A nanobody against tubulin-specific chaperone A

The starting design was a 117-residue nanobody that lay across the helices of tubulin-specific chaperone A from Debaryomycetaceae, using all three CDRs and part of its framework. All structures and binding effects described here were computed, and none was measured.

Target sequence: MGPSPLQIKVNALKRLIKEEKLSKQEVAEQEQHINQMKANNADEYELKKQIQVLEESQRMVPEVTKKVAEYRQALKEFLDSYKGDEDVTEAKELL

Starting nanobody: EVQLVESGGGLVQTGGSLRLSCTASGSIFIFYRMGWYRQVPGTQYELVAGISSNGFTYYEDSVKGRFTISRDNAKNTLYLQMNSLKPEDTGMYYCAGFNPVLTDDSWGQGTQVTVSS

The two are predicted to dock like this:
């Protein structure tokens, strides 16, 4: 038996929230790496390459945050009309 | 549409090792992040390990030091090396790709890992 419509939405949102957290962690780790490179007088070409990597990671964060907001809203709307008998405690905690 | 196919699961004794492979039908560059999820029957999927296009890795606390995720962009393949396996690692392991800009998730069919006590 496959997951219920409720479970599908809960699983998708939980995954996206995790992806958002990971996206922010990647930016923070890259920022610290770049700061260490600057403190160690790293080669300017190598530093430029790492700044480009940081900028890519930074661009992804708002895209993931937007997707999280979309899925959270969809779950809220699903719950507002939900008539089933499944436990909705976890779903409500994600709102 | 990029399809993902997992392989390498099986039955192994506690303390043993397995290497999972996930081969894409096309370029994995479409995904910003790829990862391995697992599900024990009756539970939710959990992200076991992930890797971004820039090489940033994530591991669930219970697998740190035992599992290693890697990707081979030339072969469009994602790997999970699983060492020091425990019975609690038993589950269906799924490969997934994520790009919040381009498309929804891509998931494989899963490969079963069973660790005997």
């Amino acid at each position: 038996m496959g997951p219920s419509p409720l479970q599908i939405k809960v699983n998708a949102l939980k995954r996206l929230i995790k992806e958002e957290k990971l996206s922010k962690q990647e930016v923070a780790e890259q920022e610290q790496h770049i700061n260490q490179m600057k403190a160690n007088n790293a080669d300017e070409y190598e530093l430029k390459k790492q700044i480009q990597v940081l900028e890519e990671s930074q661009r992804m964060v708002p895209e993931v945050t937007k997707k999280v907001a979309e899925y959270r809203q969809a779950l809220k709307e699903f719950l507002d009309s939900y008539k089933g008998d499944e436990d909705v405690t976890e779903a409500k905690e994600l709102l | 549409e990029v399809q993902l196919v997992e392989s390498g699961g099986g039955l192994v004794q506690t303390g043993g090792s397995l290497r999972l492979s996930c081969t894409a039908s096309g370029s994995i560059f479409i995904f910003y992040r790829m990862g391995w999820y697992r599900q024990v029957p009756g539970t939710q999927y959990e992200l076991v390990a992930g890797i971004s296009s820039n090489g940033f890795t994530y591991y669930e606390d219970s697998v740190k030091g035992r599992f290693t995720i890697s990707r081979d962009n030339a072969k469009n393949t994602l790997y999970l090396q699983m060492n020091s396996l425990k019975p609690e690692d038993t589950g269906m392991y799924y490969c997934a790709g994520f790009n919040p800009v381009l498309t929804d998730d891509s998931w494989g069919q899963g490969t079963q890992v069973t660790v005997s006590s």

Numbering runs sequentially along each chain rather than following an antibody scheme. In CDR1, R33 formed salt bridges with the target's E19 and E26, while Y32 hydrogen-bonded to E26 and rested on M60. From CDR2, S52 also bonded to E26, N54 met V53 and S57, F56 covered Q25, E26 and E29, and Y58 lay over K18 and L22. In CDR3, F98 sat against L16, E19 and V64, with P100 and V101 near M60 and E63. The nanobody's Y37, D105 and W107 gathered around target R15.

Each trial mutated the nanobody and was compared with the incumbent, the best design up to that point.

Trial 1 made N54->R/F56->R in CDR2, and predicted binding was reduced. R54 traded a hydrogen bond to target S57 for a salt bridge with E56. However, R56 kept only E26 of the patch the phenylalanine had covered, and the nanobody's S52 lost its bond to E26. The new charge pair may not have repaid those losses.

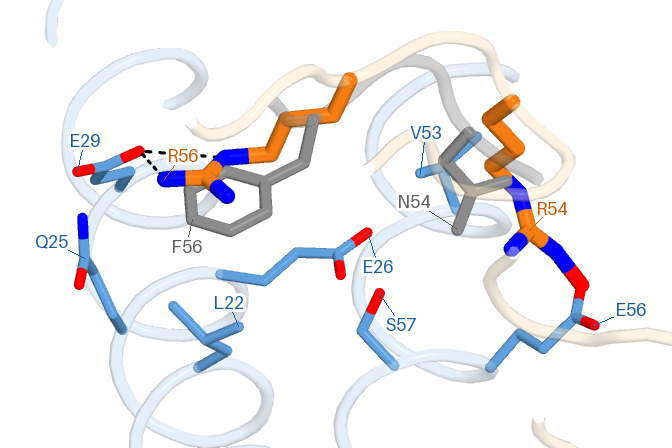
N54->R/F56->R near target E26, E29 and E56, with old side chains gray, new ones orange and target residues blue. Here and below, any dashes link polar atoms that lie close in one sampled model; a bond that most other predictions lack is treated as absent in the text.

Trial 2 tested F98->G in CDR3, and the predicted effect was strongly negative. Glycine removed the ring that had lain against target L16, E19 and V64, and the variant could not be placed on the target with confidence. The ring probably anchored the loop, although glycine's flexibility may also have mattered.

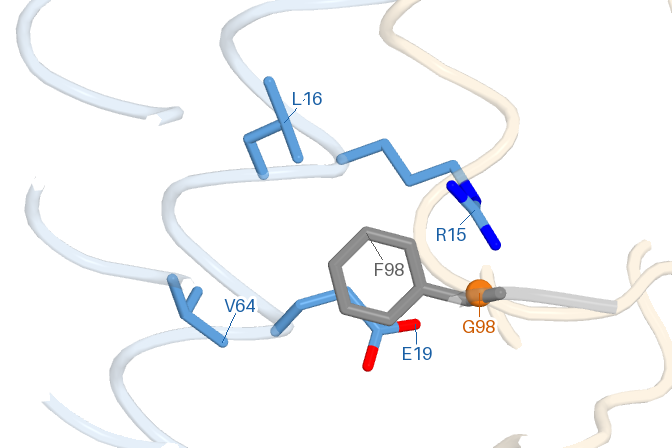
F98->G laid onto the earlier design's pose, beside target R15, L16, E19 and V64.

With F29->S/N54->G in trial 3, predicted binding improved. Position 29 in CDR1 had no stable contact either way. G54 gave up the bond to target S57 and only grazed E26 and V53, while the neighbouring S53 gained a hydrogen bond to E56 and framework Y37 lost one to E19. Glycine may have let CDR2 settle differently, but the mutations were not tested separately. This became the incumbent.

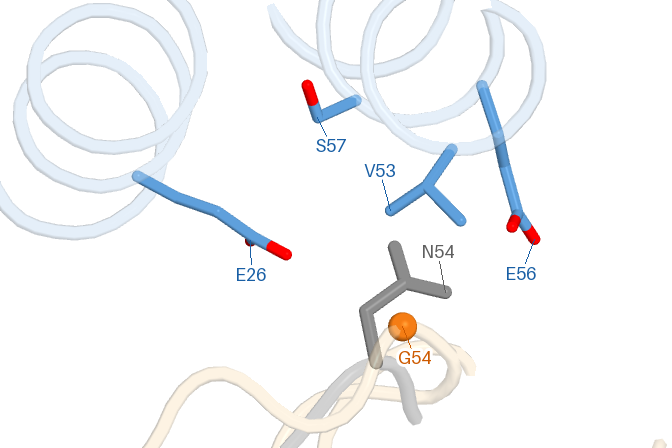
N54->G near target E26, V53, E56 and S57.

Trial 4 introduced S53->R in CDR2, which was predicted to be helpful. The hydrogen bond to target E56 became a salt bridge, a natural fit for a long, positive side chain facing a carboxylate. Elsewhere, Y32 settled against E26, and the backbones of L102 and T103 bonded to target K67 and Y71, so the benefit may have extended beyond the charge pair. R53 was carried forward.

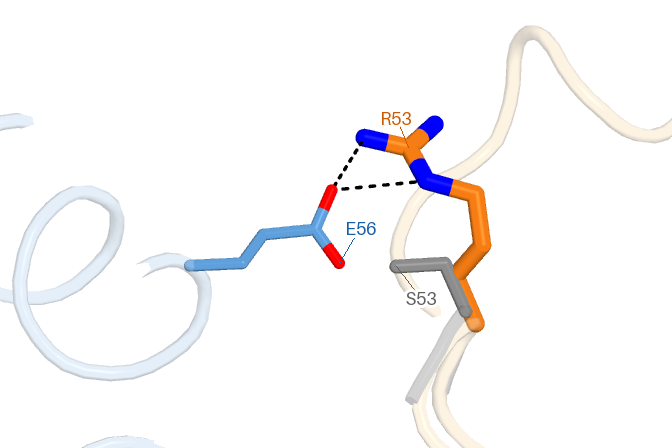
S53->R and target E56.

Trial 5 combined R33->N/F98->Y, and the predicted effect was negative. N33 could hydrogen-bond to target E19, but no longer bridged it and E26 or touched L22. Y98 retained only L16, and the CDR3 backbone lost its bonds to K67 and Y71. Either the missing charge or an extra hydroxyl on a closely fitted ring could have been responsible.

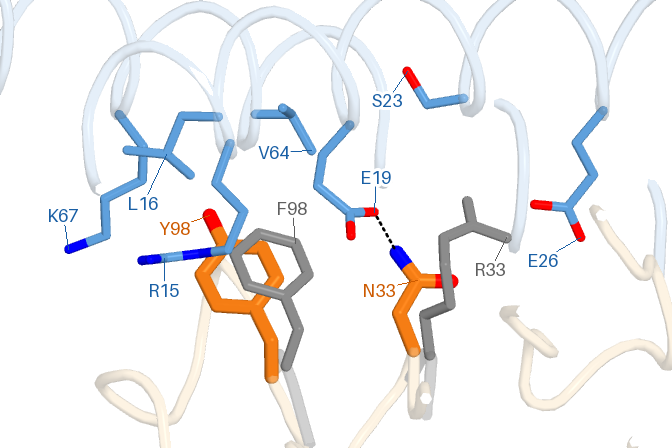
R33->N/F98->Y among target L16, E19, E26 and V64.

In trial 6, Y32->K/Y58->Q reduced predicted binding sharply. K32 stayed on target M60 and bonded to S57, but left E26 and E56 despite its complementary charge. Q58 kept L22 and lost both the packing and the hydrogen bond with K18. Two broad rings had given way to flexible chains, and the cost could not be divided between them.

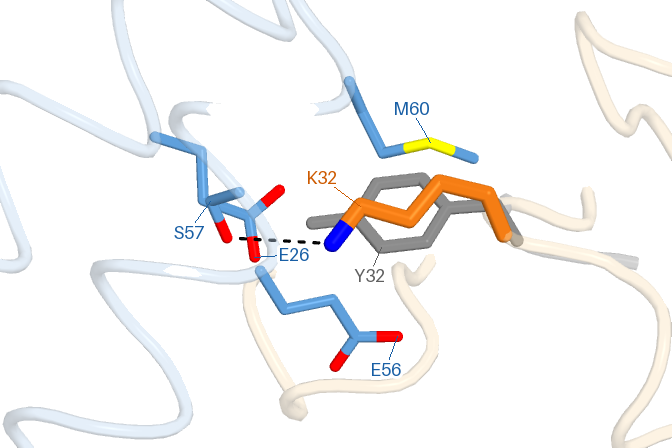
Y32->K with target E26, E56, S57 and M60.

Trial 7 made Y32->H alone, and predicted binding was essentially unchanged. Histidine kept target M60 but dropped the contacts with E26 and E56. The T103 backbone bond to target Y71 and the D105 salt bridge to R15 also disappeared. Evidently these were dispensable in this variant, perhaps because a ring on M60 was enough. The incumbent kept Y32.

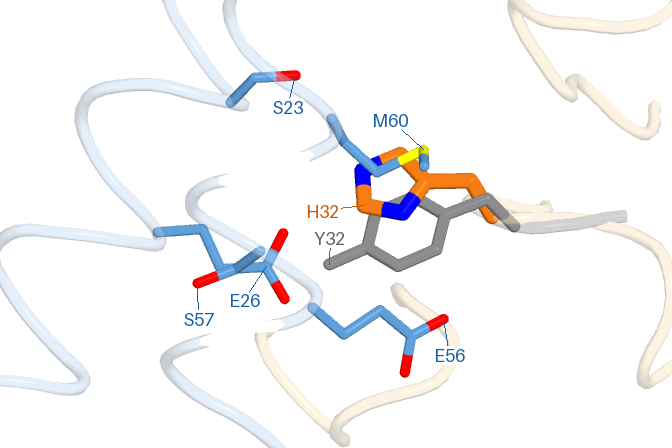
Y32->H with target E26, E56 and M60.

The mutations of trial 8, F56->L/P100->Y, were predicted to be harmful. L56 touched target E26 and Q30 but left Q25 and E29. Y100 reached L16 and E19, losing proline's contact with E63 and the backbone bond to K67. Meanwhile F98 came away from those same L16 and E19, suggesting that the tyrosine competed with it for space.

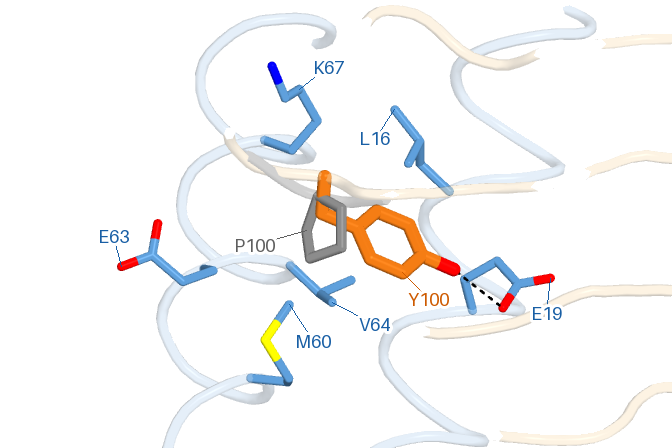
P100->Y among target L16, E19, M60, E63, V64 and K67.

For Y58->A/F98->Q in trial 9, the predicted effect was negative. A58 still touched target L22 but could not reach K18. Q98 found no lasting partner, and the nearby P100 lost E63, V64 and K67. A polar amide probably suited the surface around L16 and V64 poorly, though the loss of Y58 may have contributed too.

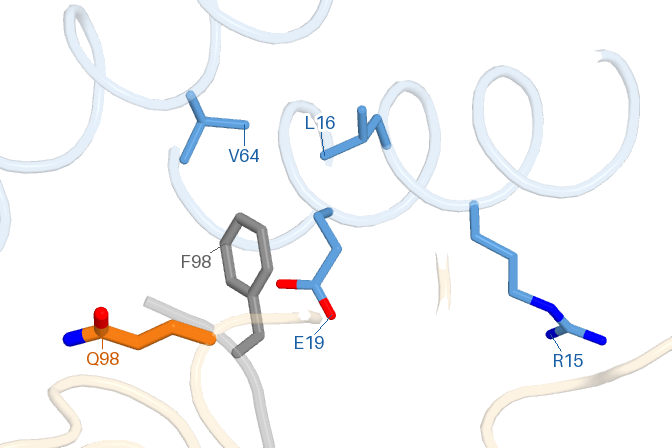
F98->Q with target R15, L16, E19 and V64.

Trial 10 paired R33->I/D104->E, and predicted binding was greatly reduced. Isoleucine merely brushed target E19, with no salt bridges and no contact with L22, and Y32 packed less extensively. In CDR3, D104 had scarcely touched Y71 and E104 made no consistent contact. Removing the positive charge between two glutamates therefore seemed the likelier cause.

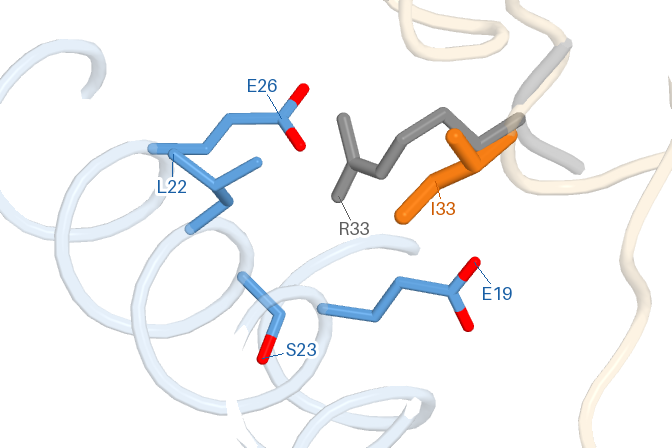
R33->I with target E19, L22, S23 and E26.

In trial 11, S52->N/L102->Y was predicted to be harmful. N52 preserved the hydrogen bond to target E26 and added packing there, while Y32 lost its own packing on that residue. Y102 no longer made the backbone bond to K67. Crowding near E26 or a shifted CDR3 was plausible, but with small gains elsewhere the contacts gave no clear explanation.

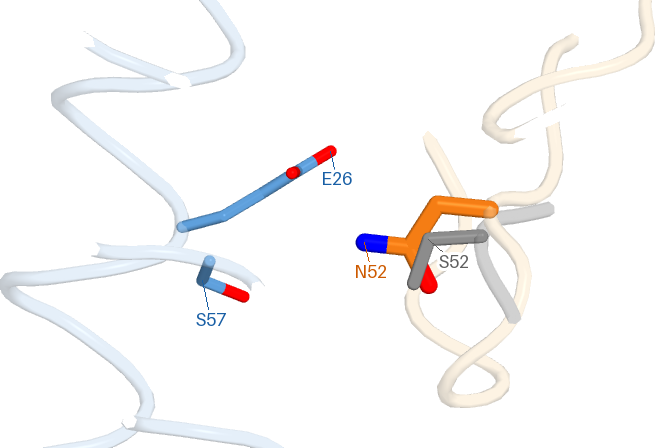
S52->N near target E26 and S57.

Trial 12 made Y32->N/R33->A in CDR1, with a large negative predicted effect. N32 retained only target M60, and A33 hardly reached E19, so neither engaged E26 any longer. Since H32 had been tolerated with the same lone partner, suspicion fell mainly on the lost arginine, although asparagine also lacked histidine's ring.

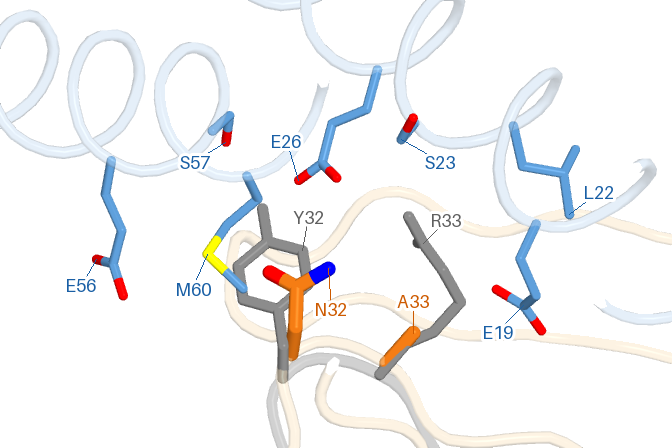
Y32->N/R33->A near target E19, L22, E26, E56 and M60.

Trial 13 tested F98->V alone, and predicted binding was reduced. Valine touched target E19 but not L16 or V64. P100 lost E63, and the backbone bonds from L102 and T103 vanished. Hydrophobic character was apparently insufficient without the phenyl ring's size and shape, which seemed to support the rest of CDR3.

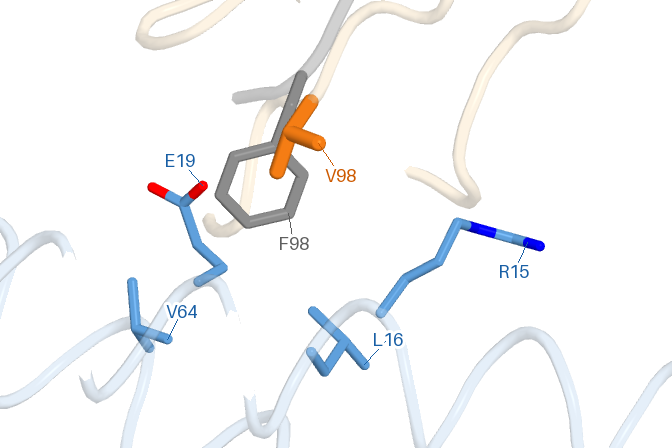
F98->V with target R15, L16, E19 and V64.

Trial 14 changed CDR3 with V101->N/T103->K, and the predicted effect was positive. V101 had by then only skimmed target E63 and K67, and N101 was similarly peripheral near M60 and E63. K103 lost the backbone bond to Y71 and lay loosely by K67 and Y71. The contacts did not explain the gain, though polar side chains may have suited this rim. Both mutations entered the incumbent.

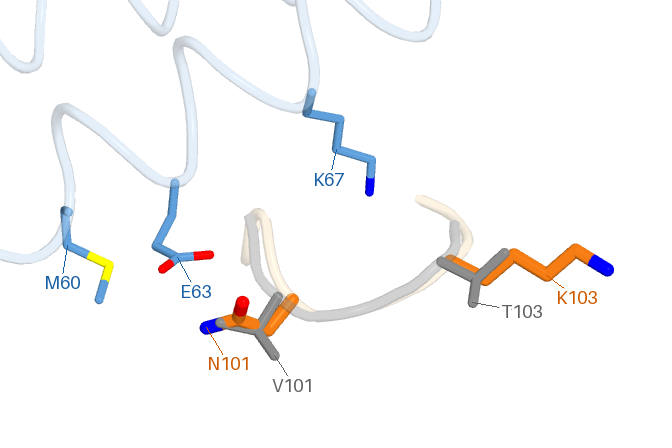
V101->N/T103->K near target M60, E63 and K67.

In trial 15, Y32->R/L102->R reduced predicted binding. R32 kept target M60 and formed a salt bridge with E56, but left E26. R102 preserved the backbone bond to K67, while P100 lost M60. With R53 already paired to E56, another arginine may have added little, and R102 put positive charge near a target lysine.

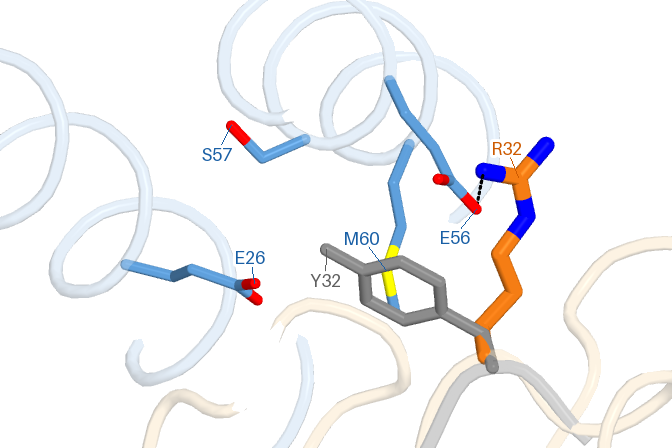
Y32->R with target E26, E56, S57 and M60.

Trial 16 made Y58->H in CDR2, which was predicted to be harmful. Histidine remained on target L22 but lost both packing and hydrogen bonding with K18, just as glutamine and alanine had. This single mutation suggested that tyrosine's reach mattered, letting it lie along the lysine's aliphatic chain and also bond to it.

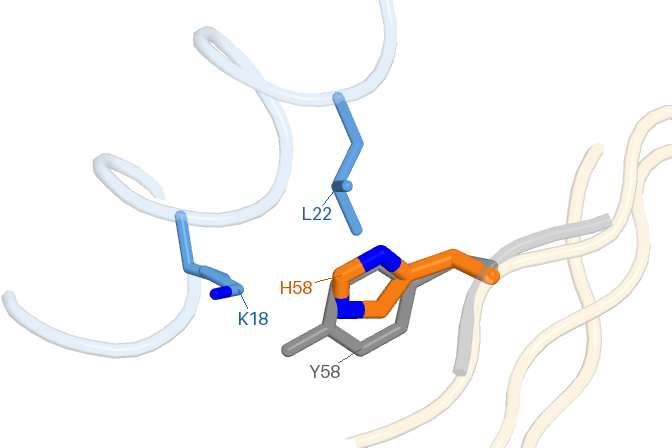
Y58->H with target K18 and L22.

The best design overall came from trial 14 and carried F29->S/S53->R/N54->G/V101->N/T103->K. Its predicted binding was much improved over the start, and its interface was modelled with confidence.

Final nanobody: EVQLVESGGGLVQTGGSLRLSCTASGSISIFYRMGWYRQVPGTQYELVAGISRGGFTYYEDSVKGRFTISRDNAKNTLYLQMNSLKPEDTGMYYCAGFNPNLKDDSWGQGTQVTVSS

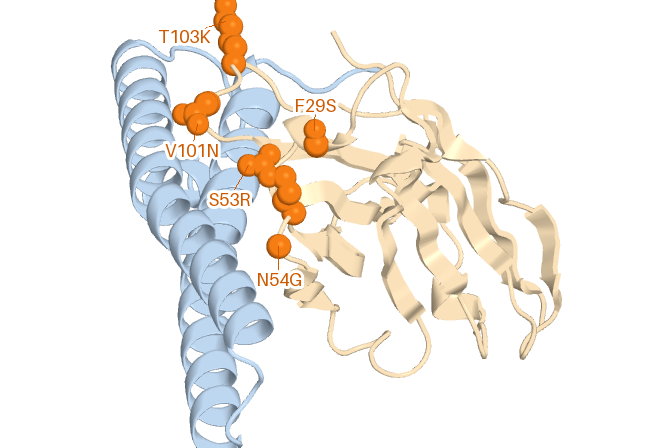
The final complex, with the target pale blue, the nanobody pale orange and side chains that differ from the start as orange spheres.

Against this target, the predictions favored positive charge placed precisely on the glutamates, with nanobody R33 spanning E19 and E26 and R53 meeting E56. They also favored rings on the neighbouring helical surfaces: F98 against L16 and V64, Y58 over K18 and L22, and probably F56 across Q25 to E29. Single mutations supported R53, F98 and Y58, whereas the evidence for R33 and F56 came from paired changes. Position 32 accepted tyrosine or histidine on target M60. The best design also kept a small S52 by E26 and a compact P100 by M60 and V64, with glycine at 54 and polar residues at 101 and 103.

The predictions argued against shrinking F98 or making it polar, shortening Y58, and neutralizing R33. Nor was extra positive charge reliably helpful in the models: variants that put lysine or arginine in place of the rings at 32 or 56 all fared worse, even when they gained a salt bridge.